# Fitting a nanobody to a Xanthomonas phospholipase

The surface covered by this nanobody was a patch of β-strands and bordering loops on a Xanthomonas phospholipase, where aliphatic and aromatic side chains lay among small polar ones.

Target sequence: MTLLTSAPAFATGDILTFGADHAPHSFIVYSGGDDDGIGGLVVYWPKIAARSLPAGSTKWDFNREANELRVTFTNPGRNDLPPSFTLEIVGKRGTLTYGKRVLSGTTTWMSGPLKGY

Starting nanobody: QVQLQESGGGLVQAGGSLRLSCAASGSGVEIAVMGWYRQAPGKQRELVAAIIGEDEINYANSVKGRFTISRDNAANTVYLQMNSLKPEDTAVYYCNVLTIDAGGKISNYWGQGTQVTVSS

Folding the sequences together gives this model.
């Protein structure tokens, strides 16, 4: 009997973080979805307290073999949320793009024994 | 720096209940995620329940309907009420807290773990 019926790259409860190098922008990406989706996304944005983003406001694409994750948030018109952004993660590095700004940062994989690096 | 104080584990018969507590202490940080993980011998650590931000809660499928996570924001304490316990719930339970400081830096803290043993 094999215990490997599917090969999820995201186990329930895995946490990937991004922290900008020279700015306070930080992201916690929390896996918990049934379809390899994001179960939650907490965003720390200057002058906005840490916030979960509404589930319908994000699109994501995770290439587990390449350790790549892209998250695109479209602000639905709420002042208590960050502006629309794209977060792109490759391995231990990431890039946050919003408006005309591009911020580099460091990522970590937390709380799971499964590391795709 | 955050310190975590876990309590509430122990030995219980199947069908019984336990309540775990985890108090987070420290200053100058905002708590972004509070949760519980468990690890049984020979198995990987797995999520049990987490509170993300103010109001998003995730449960493992194996505990939905039996376990309830909650928090007391004034005490920076997260609780796990475990009802209808089964032998399969036997594990070391770990509190997990992620914080964000004023500069946006994320830190990850784990408790020392508390044993829960459910006898048949």
């Amino acid at each position: 009997m094999t215990l490997l019926t599917s090969a999820p790259a995201f186990a329930t409860g895995d946490i990937l973080t991004f922290g900008a190098d020279h700015a306070p922008h930080s992201f916690i990406v929390y896996s918990g979805g049934d379809d390899d989706g994001i179960g939650g996304l907490v965003v720390y944005w200057p002058k906005i307290a840490a916030r979960s983003l509404p589930a319908g406001s994000t699109k994501w694409d995770f290439n587990r073999e390449a350790n790549e994750l892209r998250v695109t948030f479209t602000n639905p018109g709420r002042n208590d949320l960050p502006p629309s952004f794209t977060l792109e993660i490759v391995g231990k590095r990431g890039t946050l793009t919003y408006g005309k700004r591009v911020l580099s940062g460091t990522t970590t994989w937390m709380s799971g024994p499964l590391k795709g690096y | 720096q955050v310190q975590l104080q876990e309590s509430g584990g122990g030995l219980v018969q199947a069908g019984g209940s336990l309540r775990l507590s985890c108090a987070a202490s420290g200053s100058g940080v905002e708590i972004a995620v509070m949760g519980w993980y468990r690890q049984a011998p020979g198995k990987q650590r797995e999520l049990v329940a987490a509170i993300i931000g103010e109001d998003e809660i995730n449960y493992a499928n194996s505990v939905k309907g039996r376990f309830t996570i909650s928090r007391d924001n004034a005490a920076n304490t997260v609780y796990l009420q475990m009802n209808s316990l089964k032998p399969e719930d036997t594990a070391v339970y770990y509190c997990n807290v992620l914080t964000i400081d004023a500069g946006g830096k994320i830190s990850n803290y784990w408790g020392q773990g508390t044993q829960v043993t459910v006898s048949s």

All structures and outcomes here came from computation, not experiment. Each variant was compared with the baseline, the best design so far. Substitutions always refer to the binder, and numbering runs sequentially along each chain rather than following an antibody scheme.

## 1. I106T

Binder Ile106, in CDR3, rested against the target's strand residues Thr17, Ser26 and Ile28. I106T likely disfavored complex formation, and the variant had no reliable binding pose. Threonine keeps isoleucine's branching but is smaller and carries a hydroxyl, which probably suited the neighboring target Ile28 poorly.

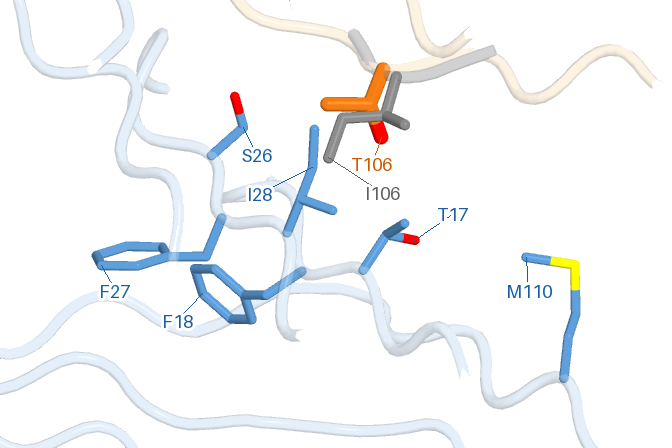
I106T near target Thr17, Ser26 and Ile28, with the old side chain gray, the new one orange and target residues blue. Throughout, dashed lines are the polar contacts of just the one model drawn; a bond that most other predictions lack is treated as absent in the text.

## 2. A50D

Binder Ala50, in CDR2, lay against target Tyr30. Put simply, A50D was predicted to make the binder stick much less tightly. No dependable pose emerged. Pressing a carboxylate against an aromatic ring may have stripped it of water without offering a compensating charge.

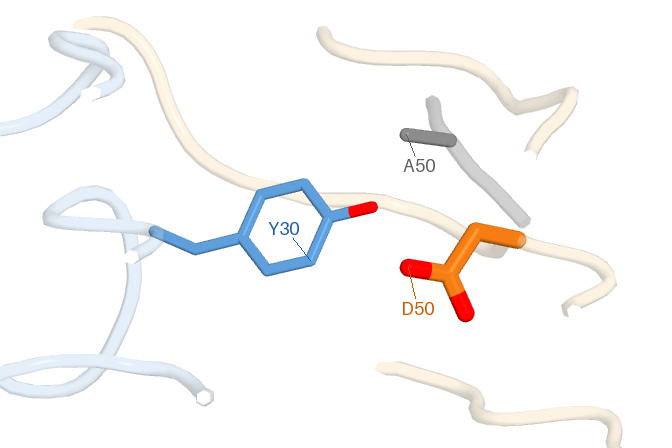
A50D beside target Tyr30.

## 3. V33N, I52H, I100H and G103Y

Binder Val33, in CDR1, touched target Ile28 and Tyr30. Ile52 met target Tyr30 and hydrogen-bonded through backbone with Ser52, Ile100 contacted target Ile28 and Tyr44, and Gly103 grazed target Ala23 and Pro24.

Where these substitutions were made, predicted affinity fell steeply, and the pose became uncertain. Making several hydrophobic contact residues polar was a plausible cause, although no single substitution could be blamed.

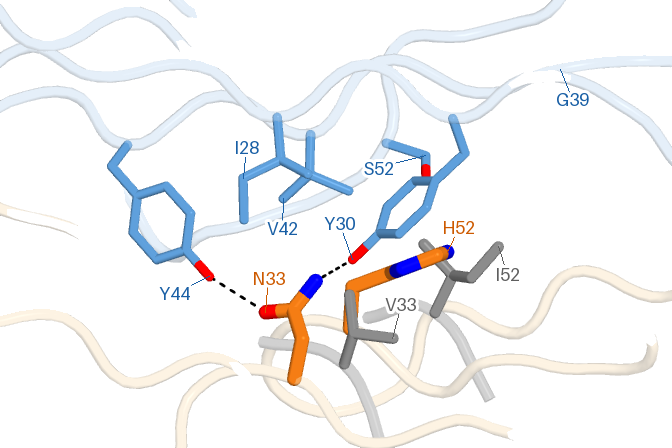
I52H and V33N with target Ile28, Tyr30 and Ser52.

## 4. A50F

This substitution replaced the binder's Ala50 methyl, beside target Tyr30, with an aromatic ring. Modelled in complex, the A50F variant seemed about as strong a binder as the baseline. Phe50 still met target Tyr30, but the pose shifted and binder Ala102 lost its backbone hydrogen bond with target Tyr44. The position apparently accepted nonpolar bulk more readily than negative charge.

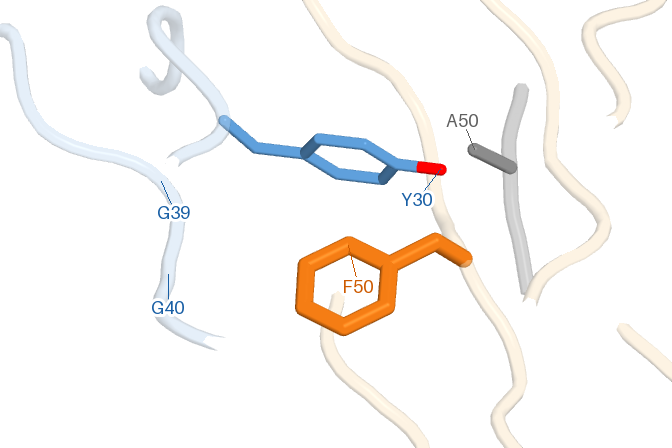
A50F near target Tyr30, Gly39 and Gly40.

## 5. I52L, L98D, G104W and K105F

Binder Ile52 contacted target Tyr30 and Ser52. In CDR3, Leu98 lay on target Ile15 and Ile28, Gly104 made a backbone hydrogen bond with target Ser26, and Lys105 had no lasting partner.

This form of the binder was predicted to grip far less tightly, and its placement was unresolved. Either charge among the target's isoleucines or a bulky tryptophan replacing glycine could have contributed.

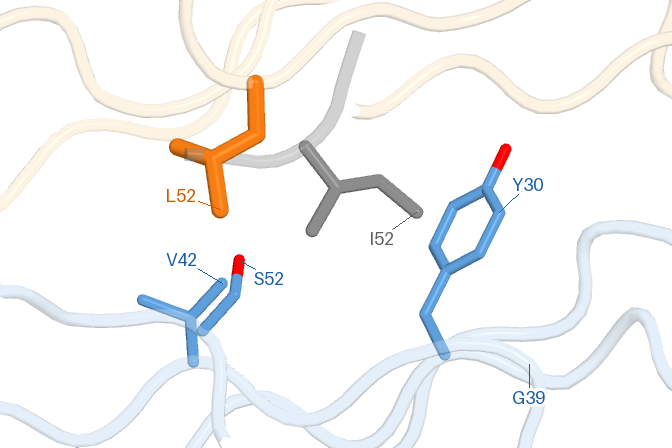
I52L laid onto the baseline pose, with target Tyr30, Val42 and Ser52.

## 6. V33W, L98I, D101L and N108K

Binder Val33 touched target Ile28 and Tyr30, Leu98 met Ile15 and Ile28, Asp101 brushed Tyr44, and Asn108 lay against Met110. Together, the substitutions likely left complex formation about the same.

Trp33 contacted target Ile15 and Tyr30, while Ile98 added Met110 to leucine's partners. Leu101 and Lys108 kept their predecessors' contacts, but binder Ala102 lost its bond with target Tyr44. Gains and losses may have cancelled.

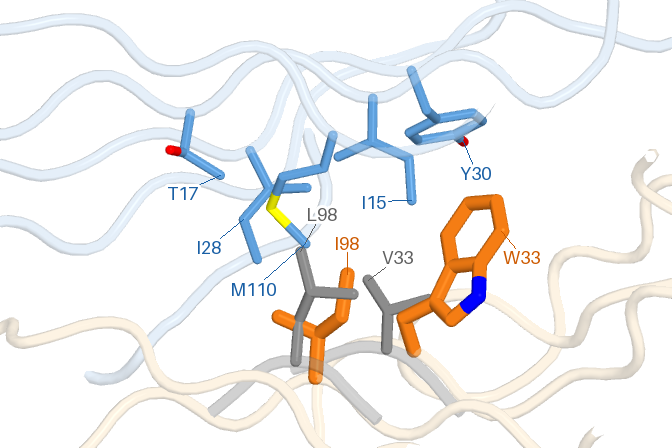
L98I and V33W with target Ile15, Ile28, Tyr30 and Met110.

## 7. A102M

Binder Ala102, in CDR3, formed a backbone hydrogen bond with target Tyr44. With A102M, the binder was expected to stick about as tightly as before. Met102 only skimmed the tyrosine and the bond disappeared, suggesting that this bond was dispensable.

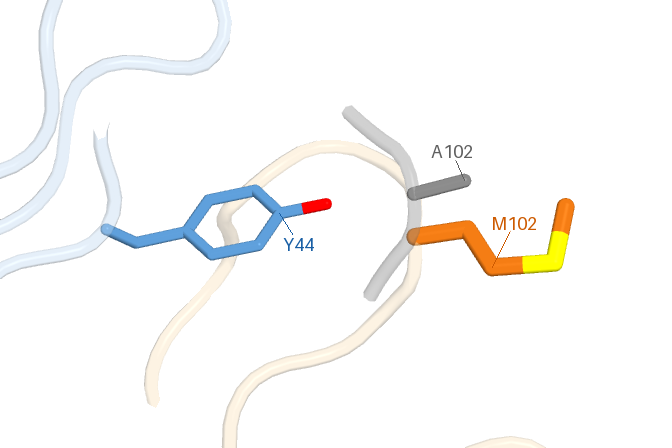
A102M beside target Tyr44.

## 8. G53Y, A102G and G104S

Binder Gly53, in CDR2, lightly touched target Val42 and Ser52, while Ala102 and Gly104 made backbone hydrogen bonds with target Tyr44 and Ser26, respectively. With these substitutions, computed affinity dropped sharply, and no trustworthy pose was found. Adding or removing glycine changes the shapes a loop can adopt, so altered loop geometry was one possible explanation.

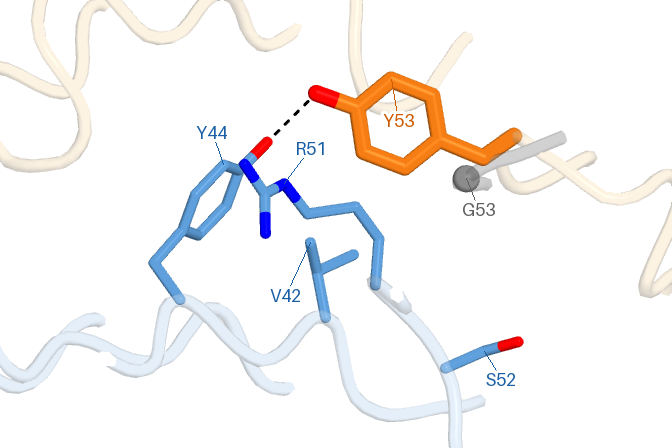
G53Y near target Val42, Arg51 and Ser52.

## 9. L98M, D101Q, G103D and I106Y

Binder Leu98 and Ile106 both contacted target Ile28, along with Ile15 for the former and Thr17 and Ser26 for the latter. Asp101 and Gly103 made only glancing contacts. The modelled variant appeared to be a much weaker binder, without a settled pose. Tyrosine may have crowded the strands, but its effect was not separated from the others.

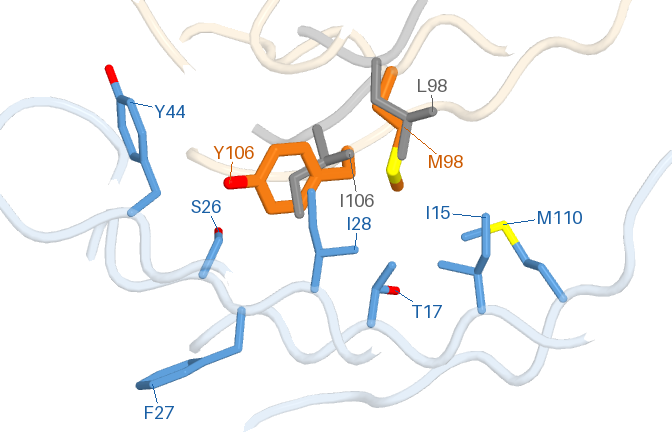
I106Y and L98M with target Ile15, Thr17, Ser26 and Ile28.

## 10. L98F, G104D and I106V

Binder Leu98 and Ile106 shared target Ile28, and Gly104 was bonded through backbone with target Ser26. The variant's predicted grip was far looser, and its pose was unreliable. Aspartate in place of glycine might have strained the loop, or the reshaped hydrophobic pair might have fitted poorly.

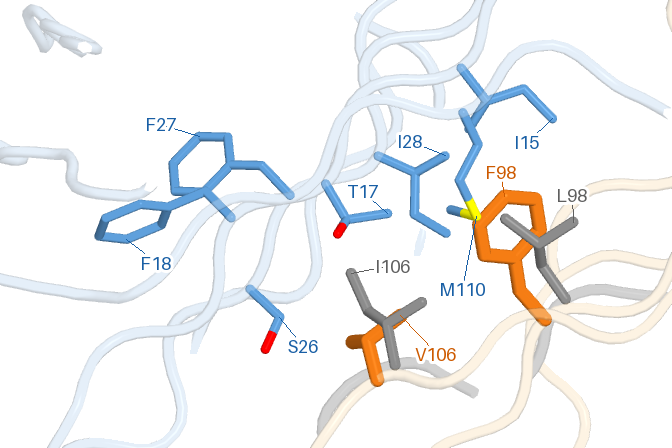
L98F and I106V with target Ile15, Thr17 and Ile28.

## 11. A50L, G53K, E56T and L98V

Binder Ala50 met target Tyr30, and Leu98 met Ile15 and Ile28. In CDR2, Gly53 grazed target Val42 and Ser52, and Glu56 grazed Gly39, Gly40 and Ser52. The combination likely disfavored complex formation. No convincing pose remained to explain why, though the shorter valine may have covered the target's isoleucines less well.

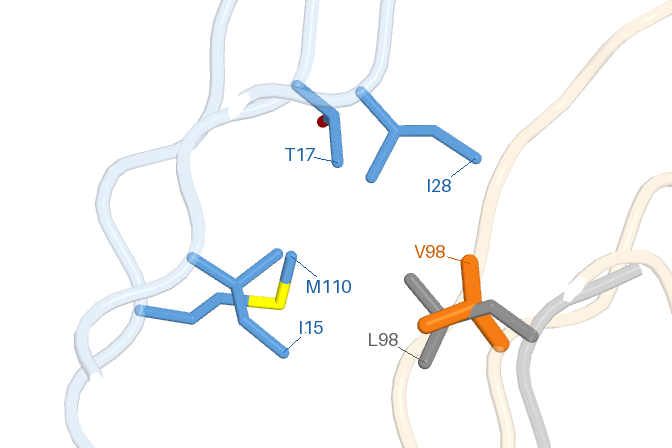
L98V near target Ile15 and Ile28.

## 12. L98D

Here only binder Leu98, which lay on target Ile15 and Ile28, was replaced. L98D was predicted to make the binder stick less tightly, and the pose was again doubtful. Aspartate branches much like leucine, but burying its charge against hydrocarbon was probably costly. The penalty was smaller than in variant 5, implicating that variant's other substitutions too.

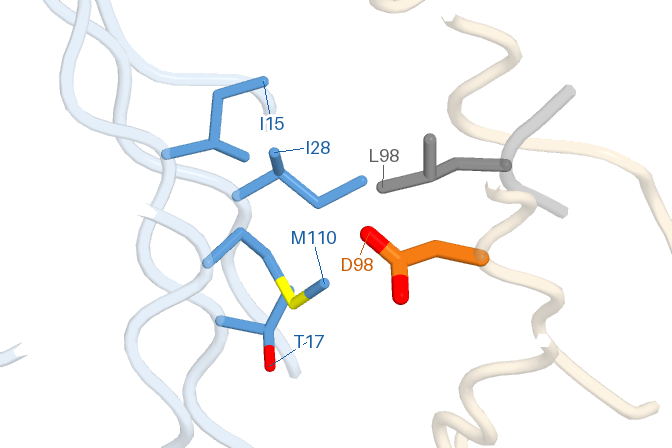
L98D near target Ile15, Thr17 and Ile28.

## 13. E30Q, G104A and I106V

Binder Glu30, in CDR1, brushed target Tyr44, Ala49 and Ala50. Gly104 was bonded with target Ser26, and Ile106 touched Thr17, Ser26 and Ile28. Where these substitutions were made, predicted affinity was roughly preserved.

Gln30 hydrogen-bonded to the backbone of target Ala50. Ala104 kept the Ser26 bond and reached target Pro24 and Tyr44, while Val106 retained Thr17 and Ile28. Valine's acceptance here suggested that polarity, more than size, had handicapped the similarly shaped threonine.

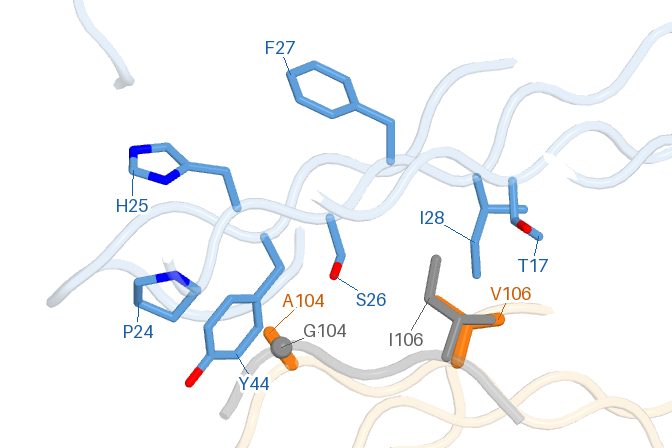
I106V and G104A with target Thr17, Pro24, Ser26, Ile28 and Tyr44.

## 14. I100L

Binder Ile100, in CDR3, rested on target Ile28 and Tyr44. In the model, the I100L variant was seemingly a stronger binder, and it became the baseline.

Leu100 itself only skimmed target Ser26, Val42, Tyr44 and Arg51, but the pose shifted. Binder Glu30 gained a salt bridge with target Arg51, Tyr37 reached target Met110, and Asn58 bonded to the backbone of target Gly33, while Leu98 left target Ile15. Moving the side-chain branch outward may have let the whole binder settle more favorably.

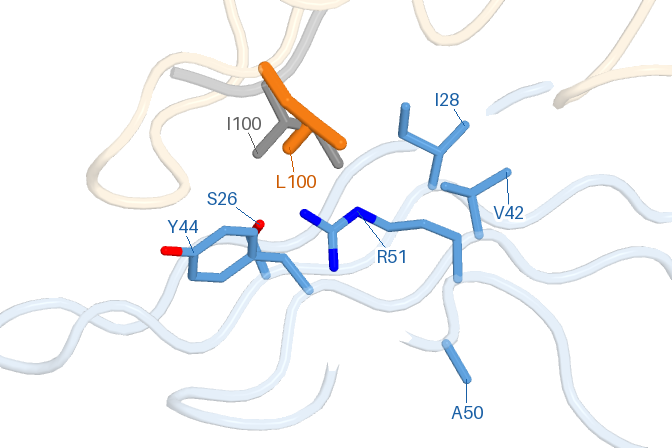
I100L among target Ile28, Val42, Tyr44 and Arg51.

## 15. I52W, N58I, G104K and N108F

Binder Ile52 and Asn58 both touched target Tyr30, with Asn58 also bonding to the Gly33 backbone. Gly104 was bonded with target Ser26, and Asn108 met Met110. This form was predicted to grip much less tightly and could not be placed reliably. Isoleucine cannot reproduce asparagine's side-chain hydrogen bond, and the larger residues elsewhere may have caused crowding.

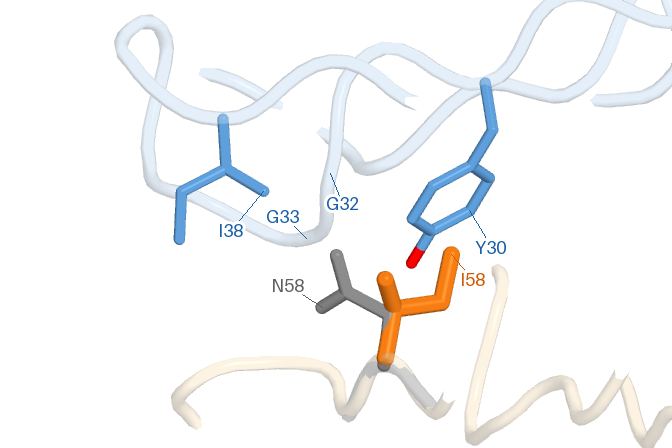
N58I laid onto the baseline pose, with target Tyr30, Gly32 and Gly33.

## 16. L98F, G103N and G104E

Binder Leu98 contacted target Ile28, Gly103 grazed Pro24 and Tyr44, and Gly104 was bonded with Ser26. Together, the substitutions likely disfavored complex formation strongly.

Phe98 nevertheless touched target Ile15, Thr17 and Ile28, and Glu104 kept the Ser26 bond while meeting Pro24. Asn103 found no stable partner. The binder's Glu30 salt bridge and Ala102 backbone bond both disappeared, so wider local packing may have come at the expense of the overall fit.

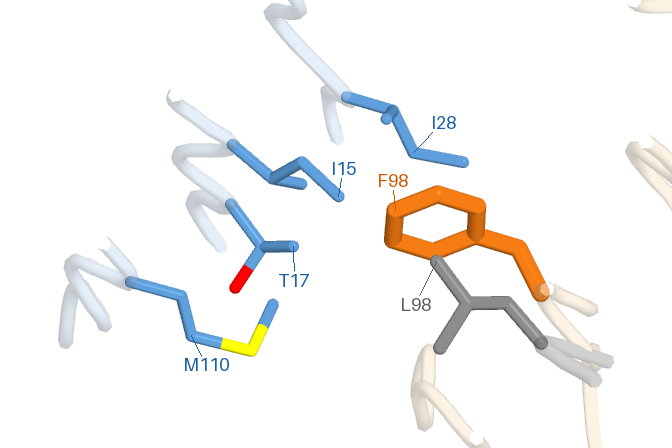
L98F with target Ile15, Thr17 and Ile28.

## 17. G53L, E56K and G103M

All of these binder residues made only light contact: Gly53 with target Val42, Glu56 with Gly39 and Gly40, and Gly103 with Pro24 and Tyr44. The substitutions were predicted to make the binder stick far more tightly, and all were carried into the baseline.

Leu53 settled against target Val42 and Arg51, Lys56 against Tyr30, and binder Leu100 against Tyr44. Met103 remained peripheral. Leucine may have filled spare room, and lysine's long chain can lie along an aromatic ring, but their contributions were not isolated.

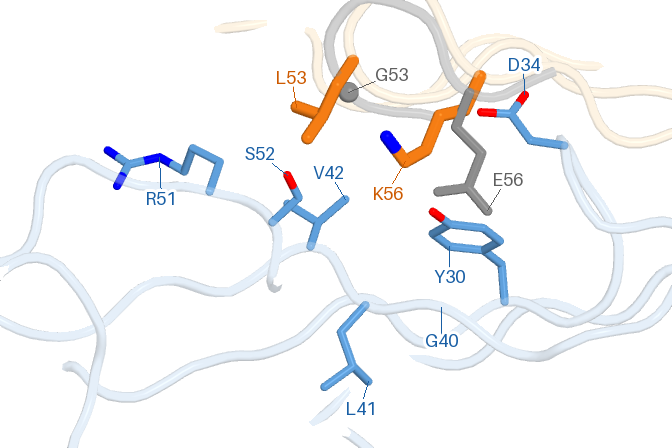
E56K and G53L with target Tyr30, Val42 and Arg51.

## 18. N58Q, Y59I, A102S and N108V

Binder Asn58 now hydrogen-bonded to the backbone of target Ser31 and Gly33. Tyr59 brushed target Thr12, Ala102 was bonded with Tyr44, and Asn108 touched Met110. With these substitutions, predicted affinity climbed, and the variant became the baseline.

Gln58 lay against target Tyr30 and bonded to the Gly32 backbone, while Ile59 skimmed Gly33 and Asp34. Ser102 and Val108 kept their predecessors' contacts. A longer amide and a more hydrophobic partner for methionine were both plausible contributors.

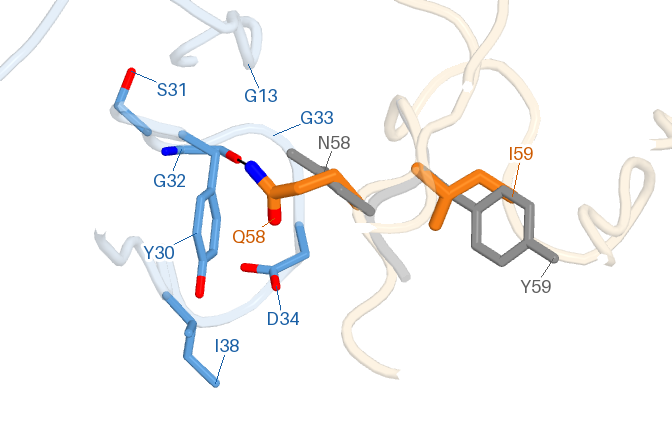
N58Q and Y59I with target Tyr30, Gly32, Gly33 and Asp34.

## The resulting design

Variant 18 was the best overall, with a confidently modelled interface and far stronger predicted binding than the starting nanobody. It carried G53L, E56K, N58Q, Y59I, I100L, A102S, G103M and N108V.

Final sequence: QVQLQESGGGLVQAGGSLRLSCAASGSGVEIAVMGWYRQAPGKQRELVAAIILEDKIQIANSVKGRFTISRDNAANTVYLQMNSLKPEDTAVYYCNVLTLDSMGKISVYWGQGTQVTVSS

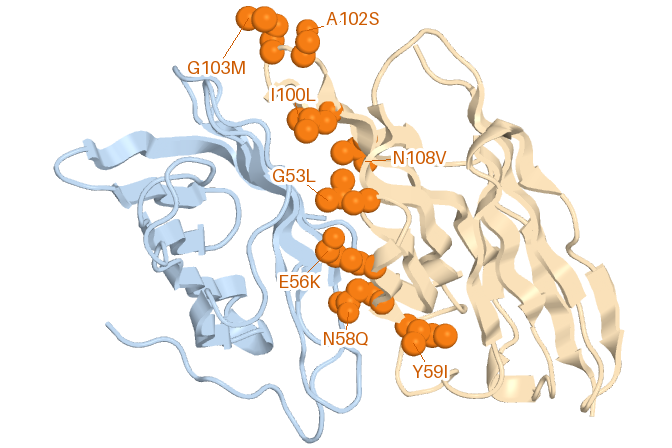
The final complex, with the target pale blue, the binder pale orange and side chains differing from the start as orange spheres.

## What this target wants from a binder

The predictions favored hydrophobic coverage of the target's strands. Binder Val33, Leu98 and Ile106 covered target Ile28, Ile52 met Tyr30, and Leu53 met Val42 and Arg51. Leucine was preferred to isoleucine at binder position 100, beside target Tyr44. Binder Tyr37, Val108 and Trp110 gathered around target Met110.

Hydrogen bonds complemented this packing. The favored design had an amide at binder position 58 reaching the target's glycine-rich loop, backbone bonds from positions 102 and 104 to target Tyr44 and Ser26, and framework bonds from Tyr37, Gln44 and Arg45.

The predictions argued against aspartate at binder positions 50 and 98, and against threonine at 106. Glycine or alanine looked safest at 104, since every larger residue appeared in a much weaker predicted binder, although always alongside other substitutions.